# Reading an antibody interface with NapD

The target, the betaproteobacterial chaperone NapD: MNIFSMVIRAVPDHMEDVKAAVLAVPGVELHLEHEGRLIITIEDVPGVRSSDLLKQIQDIPHIASATLAYEYCDEEMPPPPSVKSKKSEERLS

The starting antibody Fv: VH: QVQLVQSGAEVKKPGASVKVSCKAFGYTFTDKPIHWVRQAPGQGLEWVGWIIPDRGATNYAQKFQGRVTMTRDTSISTAYMELSRLRSDDTAVYYCARFDMLWLKFDIWGQGTMVTVSS VL: DIQMTQSPSSVSASVGDRVTIACRASESVYEELNWYQQRPGKAPQLLIYAADSLESGVPSRFSGSGSGTDFTLTINSLQPEDFATYYCQQAQQQPTTFGGGTKLEIK

This is the structural model for those sequences.
Amino acid sequence: MNIFSMVIRAVPDHMEDVKAAVLAVPGVELHLEHEGRLIITIEDVPGVRSSDLLKQIQDIPHIASATLAYEYCDEEMPPPPSVKSKKSEERLS
Amino acid sequence: QVQLVQSGAEVKKPGASVKVSCKAFGYTFTDKPIHWVRQAPGQGLEWVGWIIPDRGATNYAQKFQGRVTMTRDTSISTAYMELSRLRSDDTAVYYCARFDMLWLKFDIWGQGTMVTVSS
Amino acid sequence: DIQMTQSPSSVSASVGDRVTIACRASESVYEELNWYQQRPGKAPQLLIYAADSLESGVPSRFSGSGSGTDFTLTINSLQPEDFATYYCQQAQQQPTTFGGGTKLEIK
């Protein structure tokens, strides 16, 4: 199973709107909210390209930046080959 | 006080391995990734890889893939980097650095560990 | 990978001078650009994060500016302790990458 870790910066005064929209994206979990920044993870969603999930987040109104910090496989699952996102498409663990 | 304390200098022969430790103090070790960055004498900074201490997930620069292994022991708040099949161009200072995911910055650095590879 | 290019590679200046150091990314990193100072024989230390934010404890004579691909570190009223090498680093995209460094020498 691939996990993406992202940092989202909201335009000032739009944090709640951005937060609601981000959390509506499939596979998203919120881990931290502080000073206009959200730390989220996105788990792979069967049948949806990871690039499409990332684009969906980037297209949310009032995001100042969306940064992909990490992509990795969860070691608590049976170990898949560990690769970067551009080399790991369609691998689920 | 938040700090990262690394193991002492190492002198190795070509073909050997080295394991450098990085012990965290003053914060919850499992909350933040640890990166490893090296610097050859008179040269710039070169990223080696990262470990996420909570899950043990790792990622290595392609140049080091197959020669580097990063591990951790959460019971003693310590990260490790092991580099095998050493060659003379692995001579460098090896730093561990804490990554703050909120601000995407290396806010705390270890003091560095000099690894010298010579015949 | 995103290439980071620093210029100049070295600069010689006097105490009290204003110094600027440039960093260029091969593609947009938005504002996710950090600056580090490395004094001789020491580990790097964070100066500036998010392009223009000053790290706690860093003197106000340091400032950062820029966005996208072009960034600048400015040191106003250069002090003897600023004699160091400066690195930029992009944090927008894995793998994180550093500039080649700018060595600041005091005349």

The site lies mostly on NapD's strands, where hydrophobic V7, L32 and I39 and aromatic Y70 and Y72 mix with charged R9, R37 and D74. Numbering is sequential along each chain, with no antibody scheme. Every structure and binding change here is a model's prediction, not a measurement.

## CDR-H3 and CDR-L1

Problem: The starting design, our first running best, has no reliable pose, so its contacts are unknown. What does heavy-chain W103E in CDR-H3 do?

Solution: It is predicted to impair binding. The pose stays uncertain, so contacts cannot explain why.

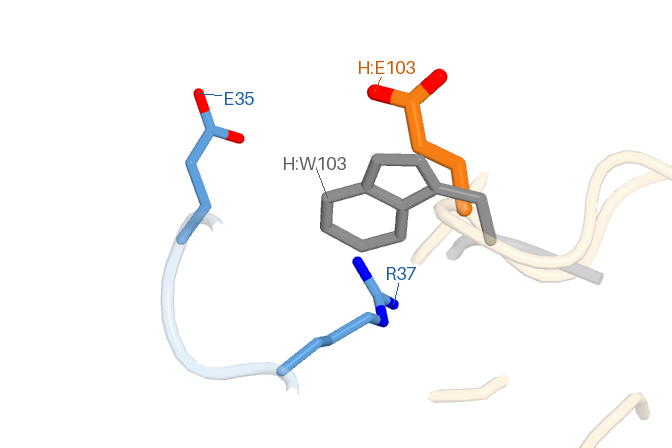
Heavy-chain W103E near NapD's E35 and R37, with the old side chain gray, the new one orange and target residues blue. Only one of the repeated predictions is pictured each time, with dashes for its possible hydrogen bonds; the discussion ignores those that don't recur across predictions.

Problem: Still without known contacts, what about heavy-chain W103R with light-chain E32N in CDR-L1?

Solution: This mutant scores below the start and also lacks a dependable pose. Heavy-chain position 103 may dislike either charge, though the light-chain edit could contribute.

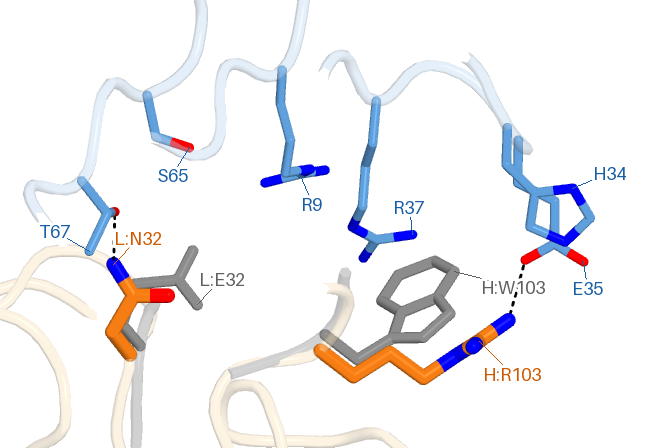
Light-chain E32N and heavy-chain W103R near NapD's R9, E35 and R37.

## CDR-H2

Problem: Heavy-chain I52, its contacts likewise unknown, sits in CDR-H2. How does I52L fare?

Solution: It is predicted to bind far better and becomes the running best. A credible pose appears, with the leucine against NapD's Y70 and Y72. Leucine branches farther from the backbone than isoleucine, which may fit these rings more comfortably.

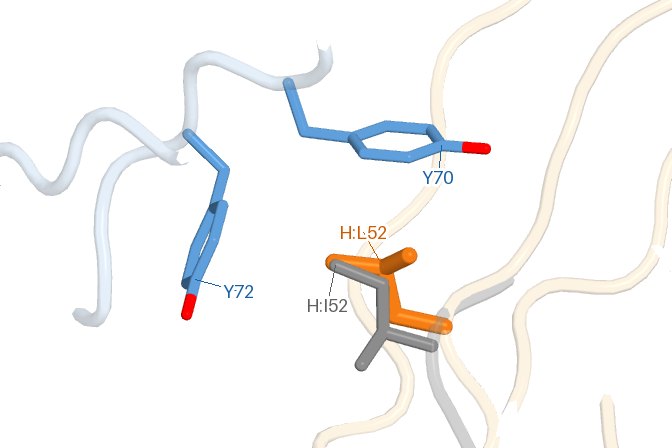
Heavy-chain I52L beside NapD's Y70 and Y72.

## The loops across NapD's strands

Problem: In CDR-H3, heavy-chain L104 rests on NapD's V7 and T67, and in CDR-L3, light-chain A91 grazes that threonine. What follows from L104Q with A91H?

Solution: The predicted effect is strongly negative, and the pose becomes uncertain. Polar glutamine may cover the valine poorly, or histidine may crowd the interface.

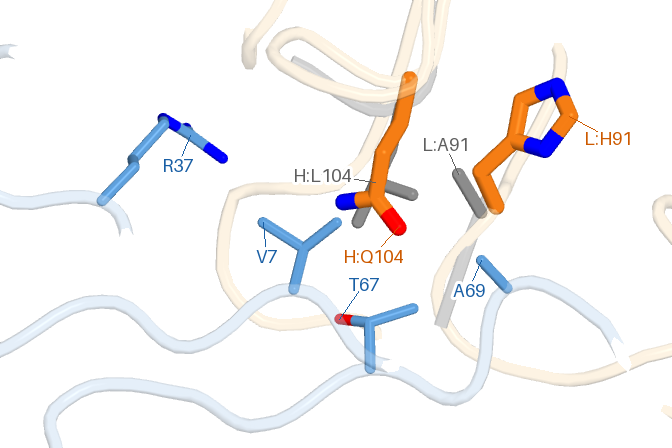
Heavy-chain L104Q and light-chain A91H near NapD's V7 and T67.

Problem: Heavy-chain F99 in CDR-H3 contacts NapD's Y70, while light-chain E31 in CDR-L1 forms a salt bridge with NapD's R9. What do F99L and E31K do together?

Solution: The mutant scores far below the running best, with no reliable placement. Lysine probably repels the arginine, though losing the aromatic ring could matter too.

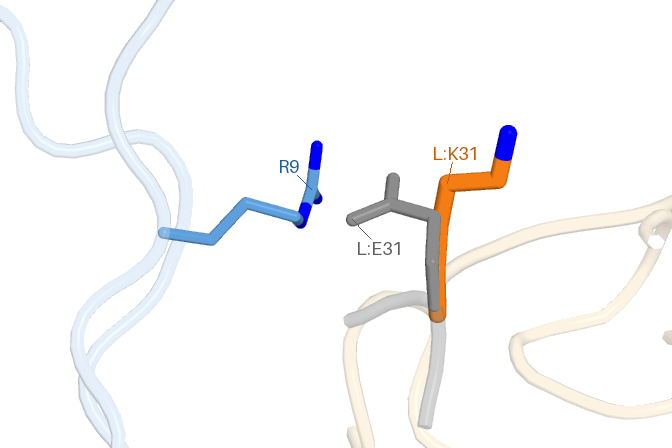
Light-chain E31K near NapD's R9, laid onto the earlier design's pose.

Problem: Heavy-chain R55 in CDR-H2 lies against NapD's Y72 and pairs with its D74. Heavy-chain L102 in CDR-H3 touches NapD's H34, R37 and I39, with a backbone hydrogen bond to R37. What about R55N plus L102E?

Solution: The pair is predicted to be very harmful, leaving no trustworthy pose. A lost salt bridge and a charge beside a hydrophobic patch are both plausible causes.

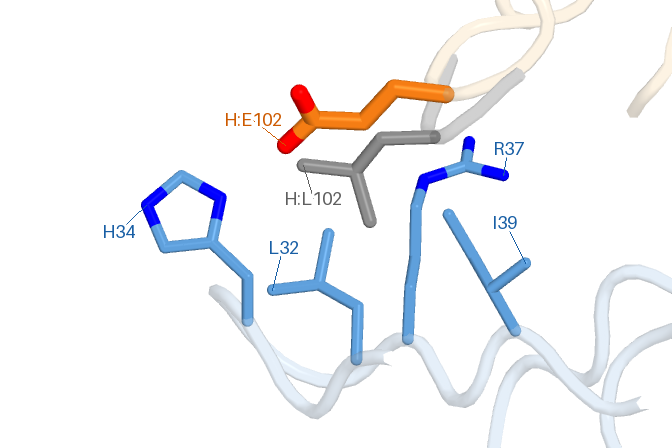
Heavy-chain L102E among NapD's L32, H34, R37 and I39.

Problem: Heavy-chain W103 leans on NapD's E35 and R37. Light-chain Q94 in CDR-L3 touches NapD's A69 and hydrogen-bonds to its backbone. How do W103Y and Q94R fare?

Solution: They are predicted to be harmless but no real help, so the running best stays. Tyrosine hydrogen-bonds to NapD's E35 and still touches R37, while the new arginine meets NapD's L68 and forms a salt bridge with E71. Heavy-chain L102 also reaches NapD's L32. The gains may simply offset the losses.

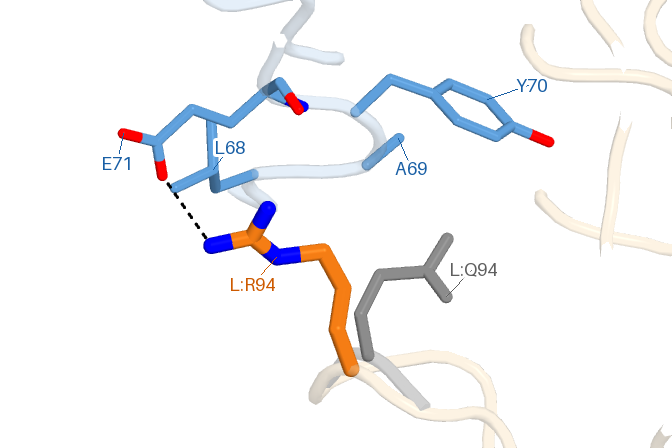
Light-chain Q94R near NapD's L68, A69 and E71, with the old binder laid onto the new pose.

Problem: Heavy-chain R55 engages NapD's Y72 and D74, and heavy-chain L104 covers its V7 and T67. What happens with R55F and L104D?

Solution: This mutant is predicted to bind much worse and cannot be placed reliably. Phenylalanine cannot keep the salt bridge, and burying aspartate against valine is probably costly.

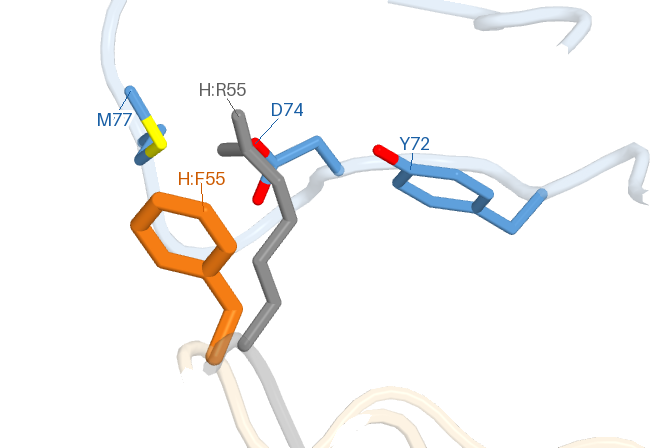
Heavy-chain R55F near NapD's Y72 and D74, laid onto the earlier design's pose.

## Around NapD's I39

Problem: Heavy-chain M101 in CDR-H3 spans NapD's S5, V7, I39, A69 and Y70. Light-chain Y30 in CDR-L1 touches NapD's S65. What do M101V and Y30H do?

Solution: They are predicted to improve binding, and both join I52L in the running best. Valine touches only NapD's I39 and Y70, and histidine keeps S65. Heavy-chain L102 gains NapD's L32, and light-chain E31 adds packing against NapD's R9. Smaller side chains may let their neighbors settle, but neither edit can be credited alone.

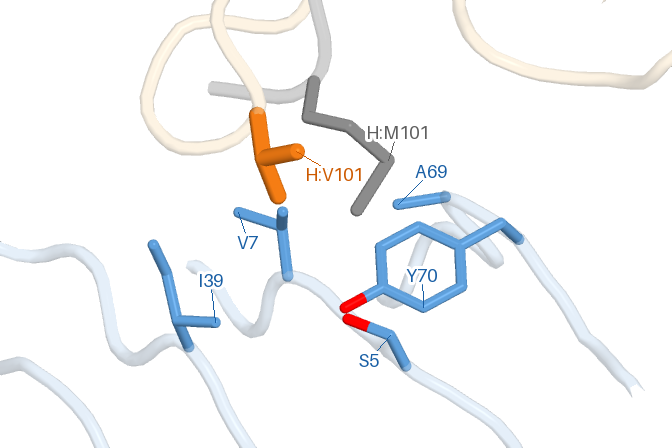
Heavy-chain M101V among NapD's S5, V7, I39, A69 and Y70.

Problem: Heavy-chain L102 now sits among NapD's L32, H34, R37 and I39. How does L102H fare?

Solution: The predicted effect is sharply negative, and the pose is no longer dependable. This patch seems to prefer an aliphatic side chain to a polar ring.

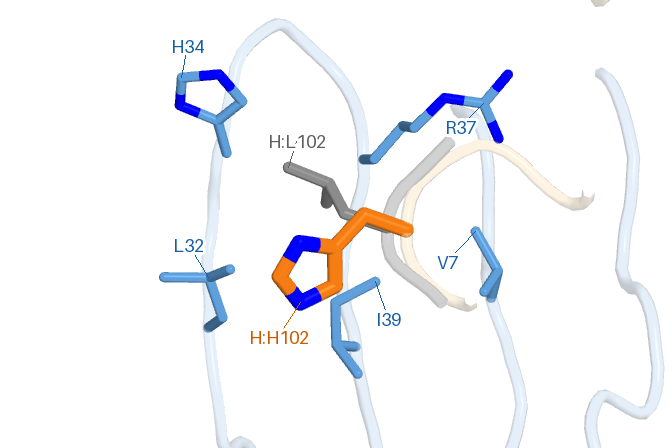
Heavy-chain L102H among NapD's L32, H34, R37 and I39.

Problem: Heavy-chain V101 contacts NapD's I39 and Y70, and heavy-chain W103 its E35 and R37. What about V101I with W103Y?

Solution: The mutant scores below the running best. Isoleucine keeps valine's partners, and tyrosine again hydrogen-bonds to NapD's E35 while touching R37. The contacts do not explain the drop.

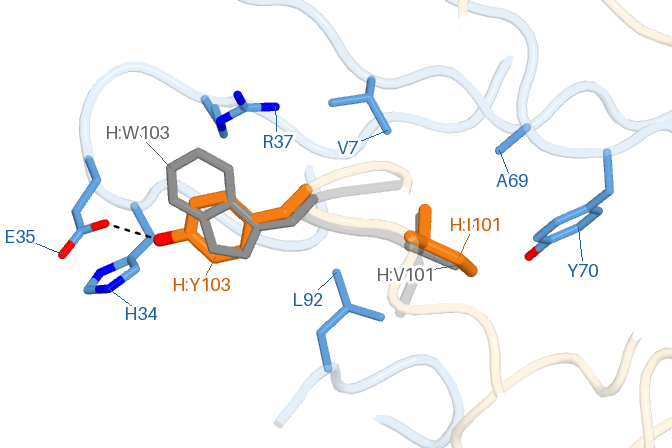
Heavy-chain V101I and W103Y near NapD's E35, R37 and Y70.

## Around NapD's Y70

Problem: Heavy-chain L52 meets NapD's Y70 and Y72, and heavy-chain V101 its I39 and Y70. What comes of L52V with V101I?

Solution: The pair is predicted to impair binding. In a shifted pose, isoleucine adds NapD's A69, and light-chain Q94 hydrogen-bonds to the backbone of NapD's L68. However, NapD's Y72 loses both its contact with heavy-chain position 52 and its hydrogen bond with heavy-chain R55. Valine may be too short there, although V101I could share the blame.

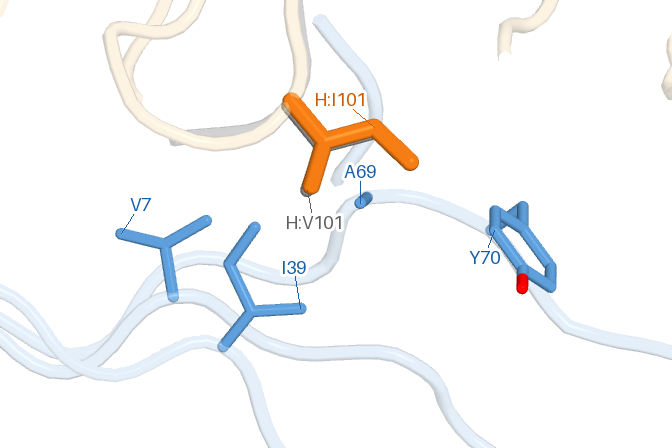
Heavy-chain V101I near NapD's I39, A69 and Y70, with the old binder laid onto the new pose.

Problem: Heavy-chain P33 in CDR-H1 brushes NapD's Y70, while heavy-chain L104 covers its V7 and T67. What do P33V and L104N do?

Solution: They are predicted to be very harmful, and no clear pose remains. Every polar replacement of L104 has fared badly, suggesting a need for hydrophobicity, though each comes with a second edit.

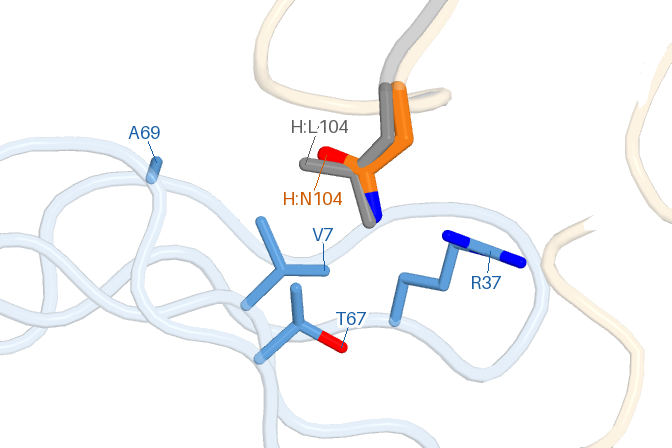
Heavy-chain L104N near NapD's V7 and T67, laid onto the earlier design's pose.

Problem: Heavy-chain W50 in CDR-H2 lies against NapD's Y70. What is the effect of W50K?

Solution: This mutant is predicted to bind far worse. The pose shifts, and lysine hydrogen-bonds to the backbone of NapD's A69, apparently a poor substitute for ring-to-ring packing.

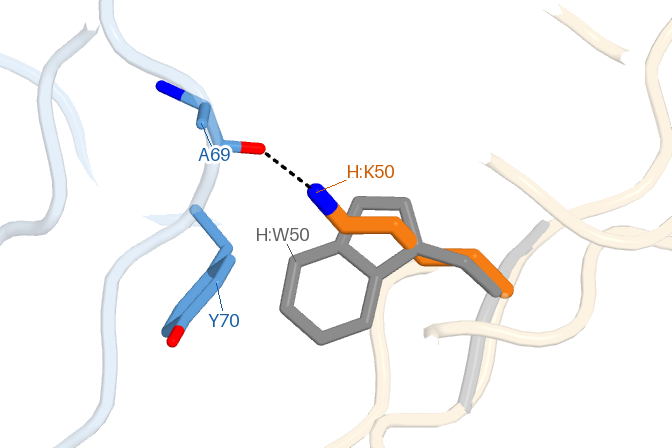
Heavy-chain W50K near NapD's A69 and Y70, with the old binder laid onto the new pose.

## The middle of CDR-H3

Problem: Heavy-chain V101 touches NapD's I39 and Y70, and heavy-chain W103 its E35 and R37. How do V101E and W103F fare?

Solution: They score far below the running best. The pose moves, and glutamate keeps NapD's Y70 but trades I39 for a salt bridge with K84. Phenylalanine retains only NapD's R37. The lost packing probably outweighs the new charge pair.

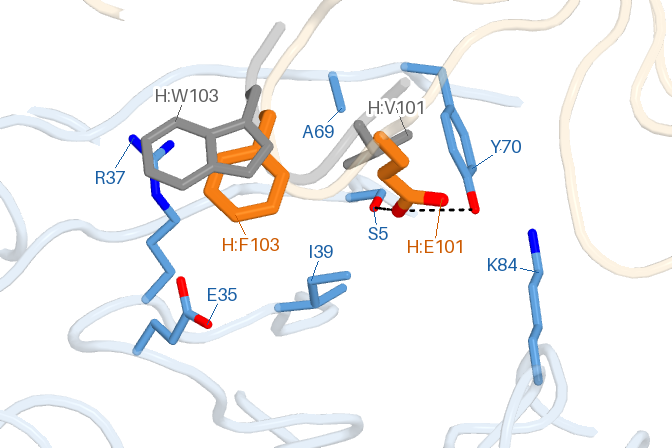
Heavy-chain V101E and W103F near NapD's R37, I39, Y70 and K84.

Problem: Heavy-chain L102 contacts NapD's L32, H34, R37 and I39. What does L102I do?

Solution: The predicted effect is negative. Isoleucine keeps the backbone hydrogen bond to NapD's R37 but stops packing against that residue. Heavy-chain W103 gains NapD's H34, while heavy-chain V101 loses NapD's I39. The altered branching may unsettle this version of the loop.

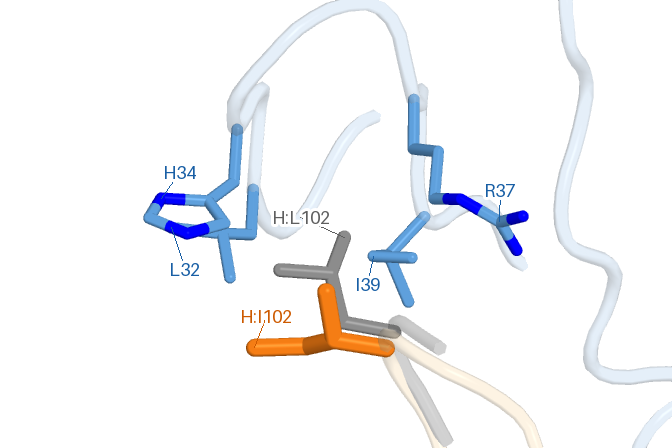
Heavy-chain L102I among NapD's L32, H34, R37 and I39.

Problem: Heavy-chain W50 rests on NapD's Y70, and heavy-chain L102 on the patch around its L32 and I39. What about W50Q with L102Q?

Solution: The pair is predicted to impair binding severely, leaving the pose unresolved. Both edits put polar groups at packing positions, so either could be responsible.

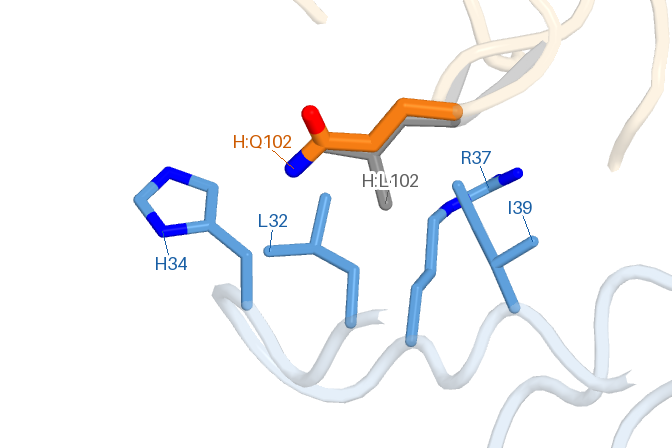
Heavy-chain L102Q near NapD's L32, H34, R37 and I39, laid onto the earlier design's pose.

Problem: Heavy-chain D100 has no consistent target contact, while heavy-chain L102 touches NapD's L32, H34, R37 and I39. What happens with D100E plus L102I?

Solution: This mutant is predicted to bind better and becomes the running best. Isoleucine keeps all four partners and the backbone hydrogen bond. Heavy-chain W103 gains NapD's H34, and heavy-chain V101 loses NapD's Y70. Since L102I alone scores lower, D100E makes the difference in this pairing. The glutamate has no steady target contact either, so it may act through loop shape.

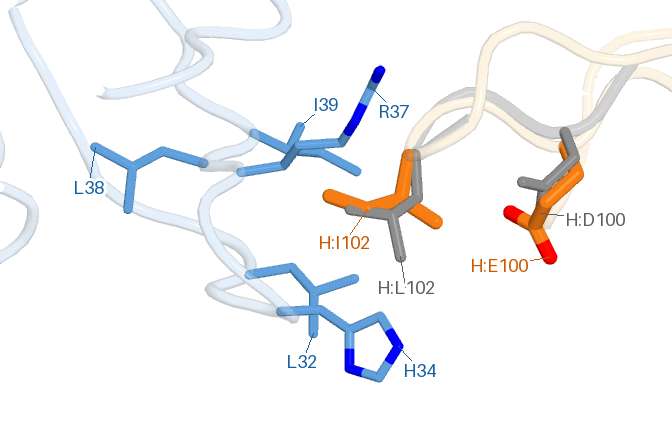
Heavy-chain L102I and D100E, with NapD's L32, H34, R37 and I39.

## What NapD wants from a binder

The overall best carries heavy-chain I52L, D100E, M101V and L102I with light-chain Y30H. It has a confidently modelled interface and is predicted to bind far better than the start.

Its sequence: VH: QVQLVQSGAEVKKPGASVKVSCKAFGYTFTDKPIHWVRQAPGQGLEWVGWILPDRGATNYAQKFQGRVTMTRDTSISTAYMELSRLRSDDTAVYYCARFEVIWLKFDIWGQGTMVTVSS VL: DIQMTQSPSSVSASVGDRVTIACRASESVHEELNWYQQRPGKAPQLLIYAADSLESGVPSRFSGSGSGTDFTLTINSLQPEDFATYYCQQAQQQPTTFGGGTKLEIK

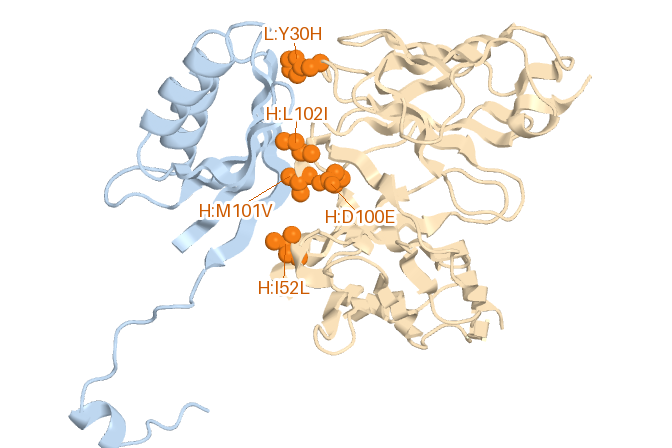
The whole complex, with NapD pale blue, the binder pale orange and side chains that differ from the start as orange spheres.

The predictions favor hydrophobic cover for NapD's Y70 and Y72, from tryptophan at heavy-chain position 50 and leucine at 52. In heavy-chain CDR-H3, they favor compact valine at 101, leucine at 102 (or isoleucine when paired with E100), an aromatic at 103 and leucine at 104.

Complementary charges complete the modelled interface: heavy-chain R55 pairs with NapD's D74, light-chain E31 with NapD's R9, and light-chain E32 with NapD's R9 and R37. These look worth keeping, although none is edited alone.

The predictions disfavor charged or strongly polar replacements at the packing positions, even when they bring a new hydrogen bond or salt bridge.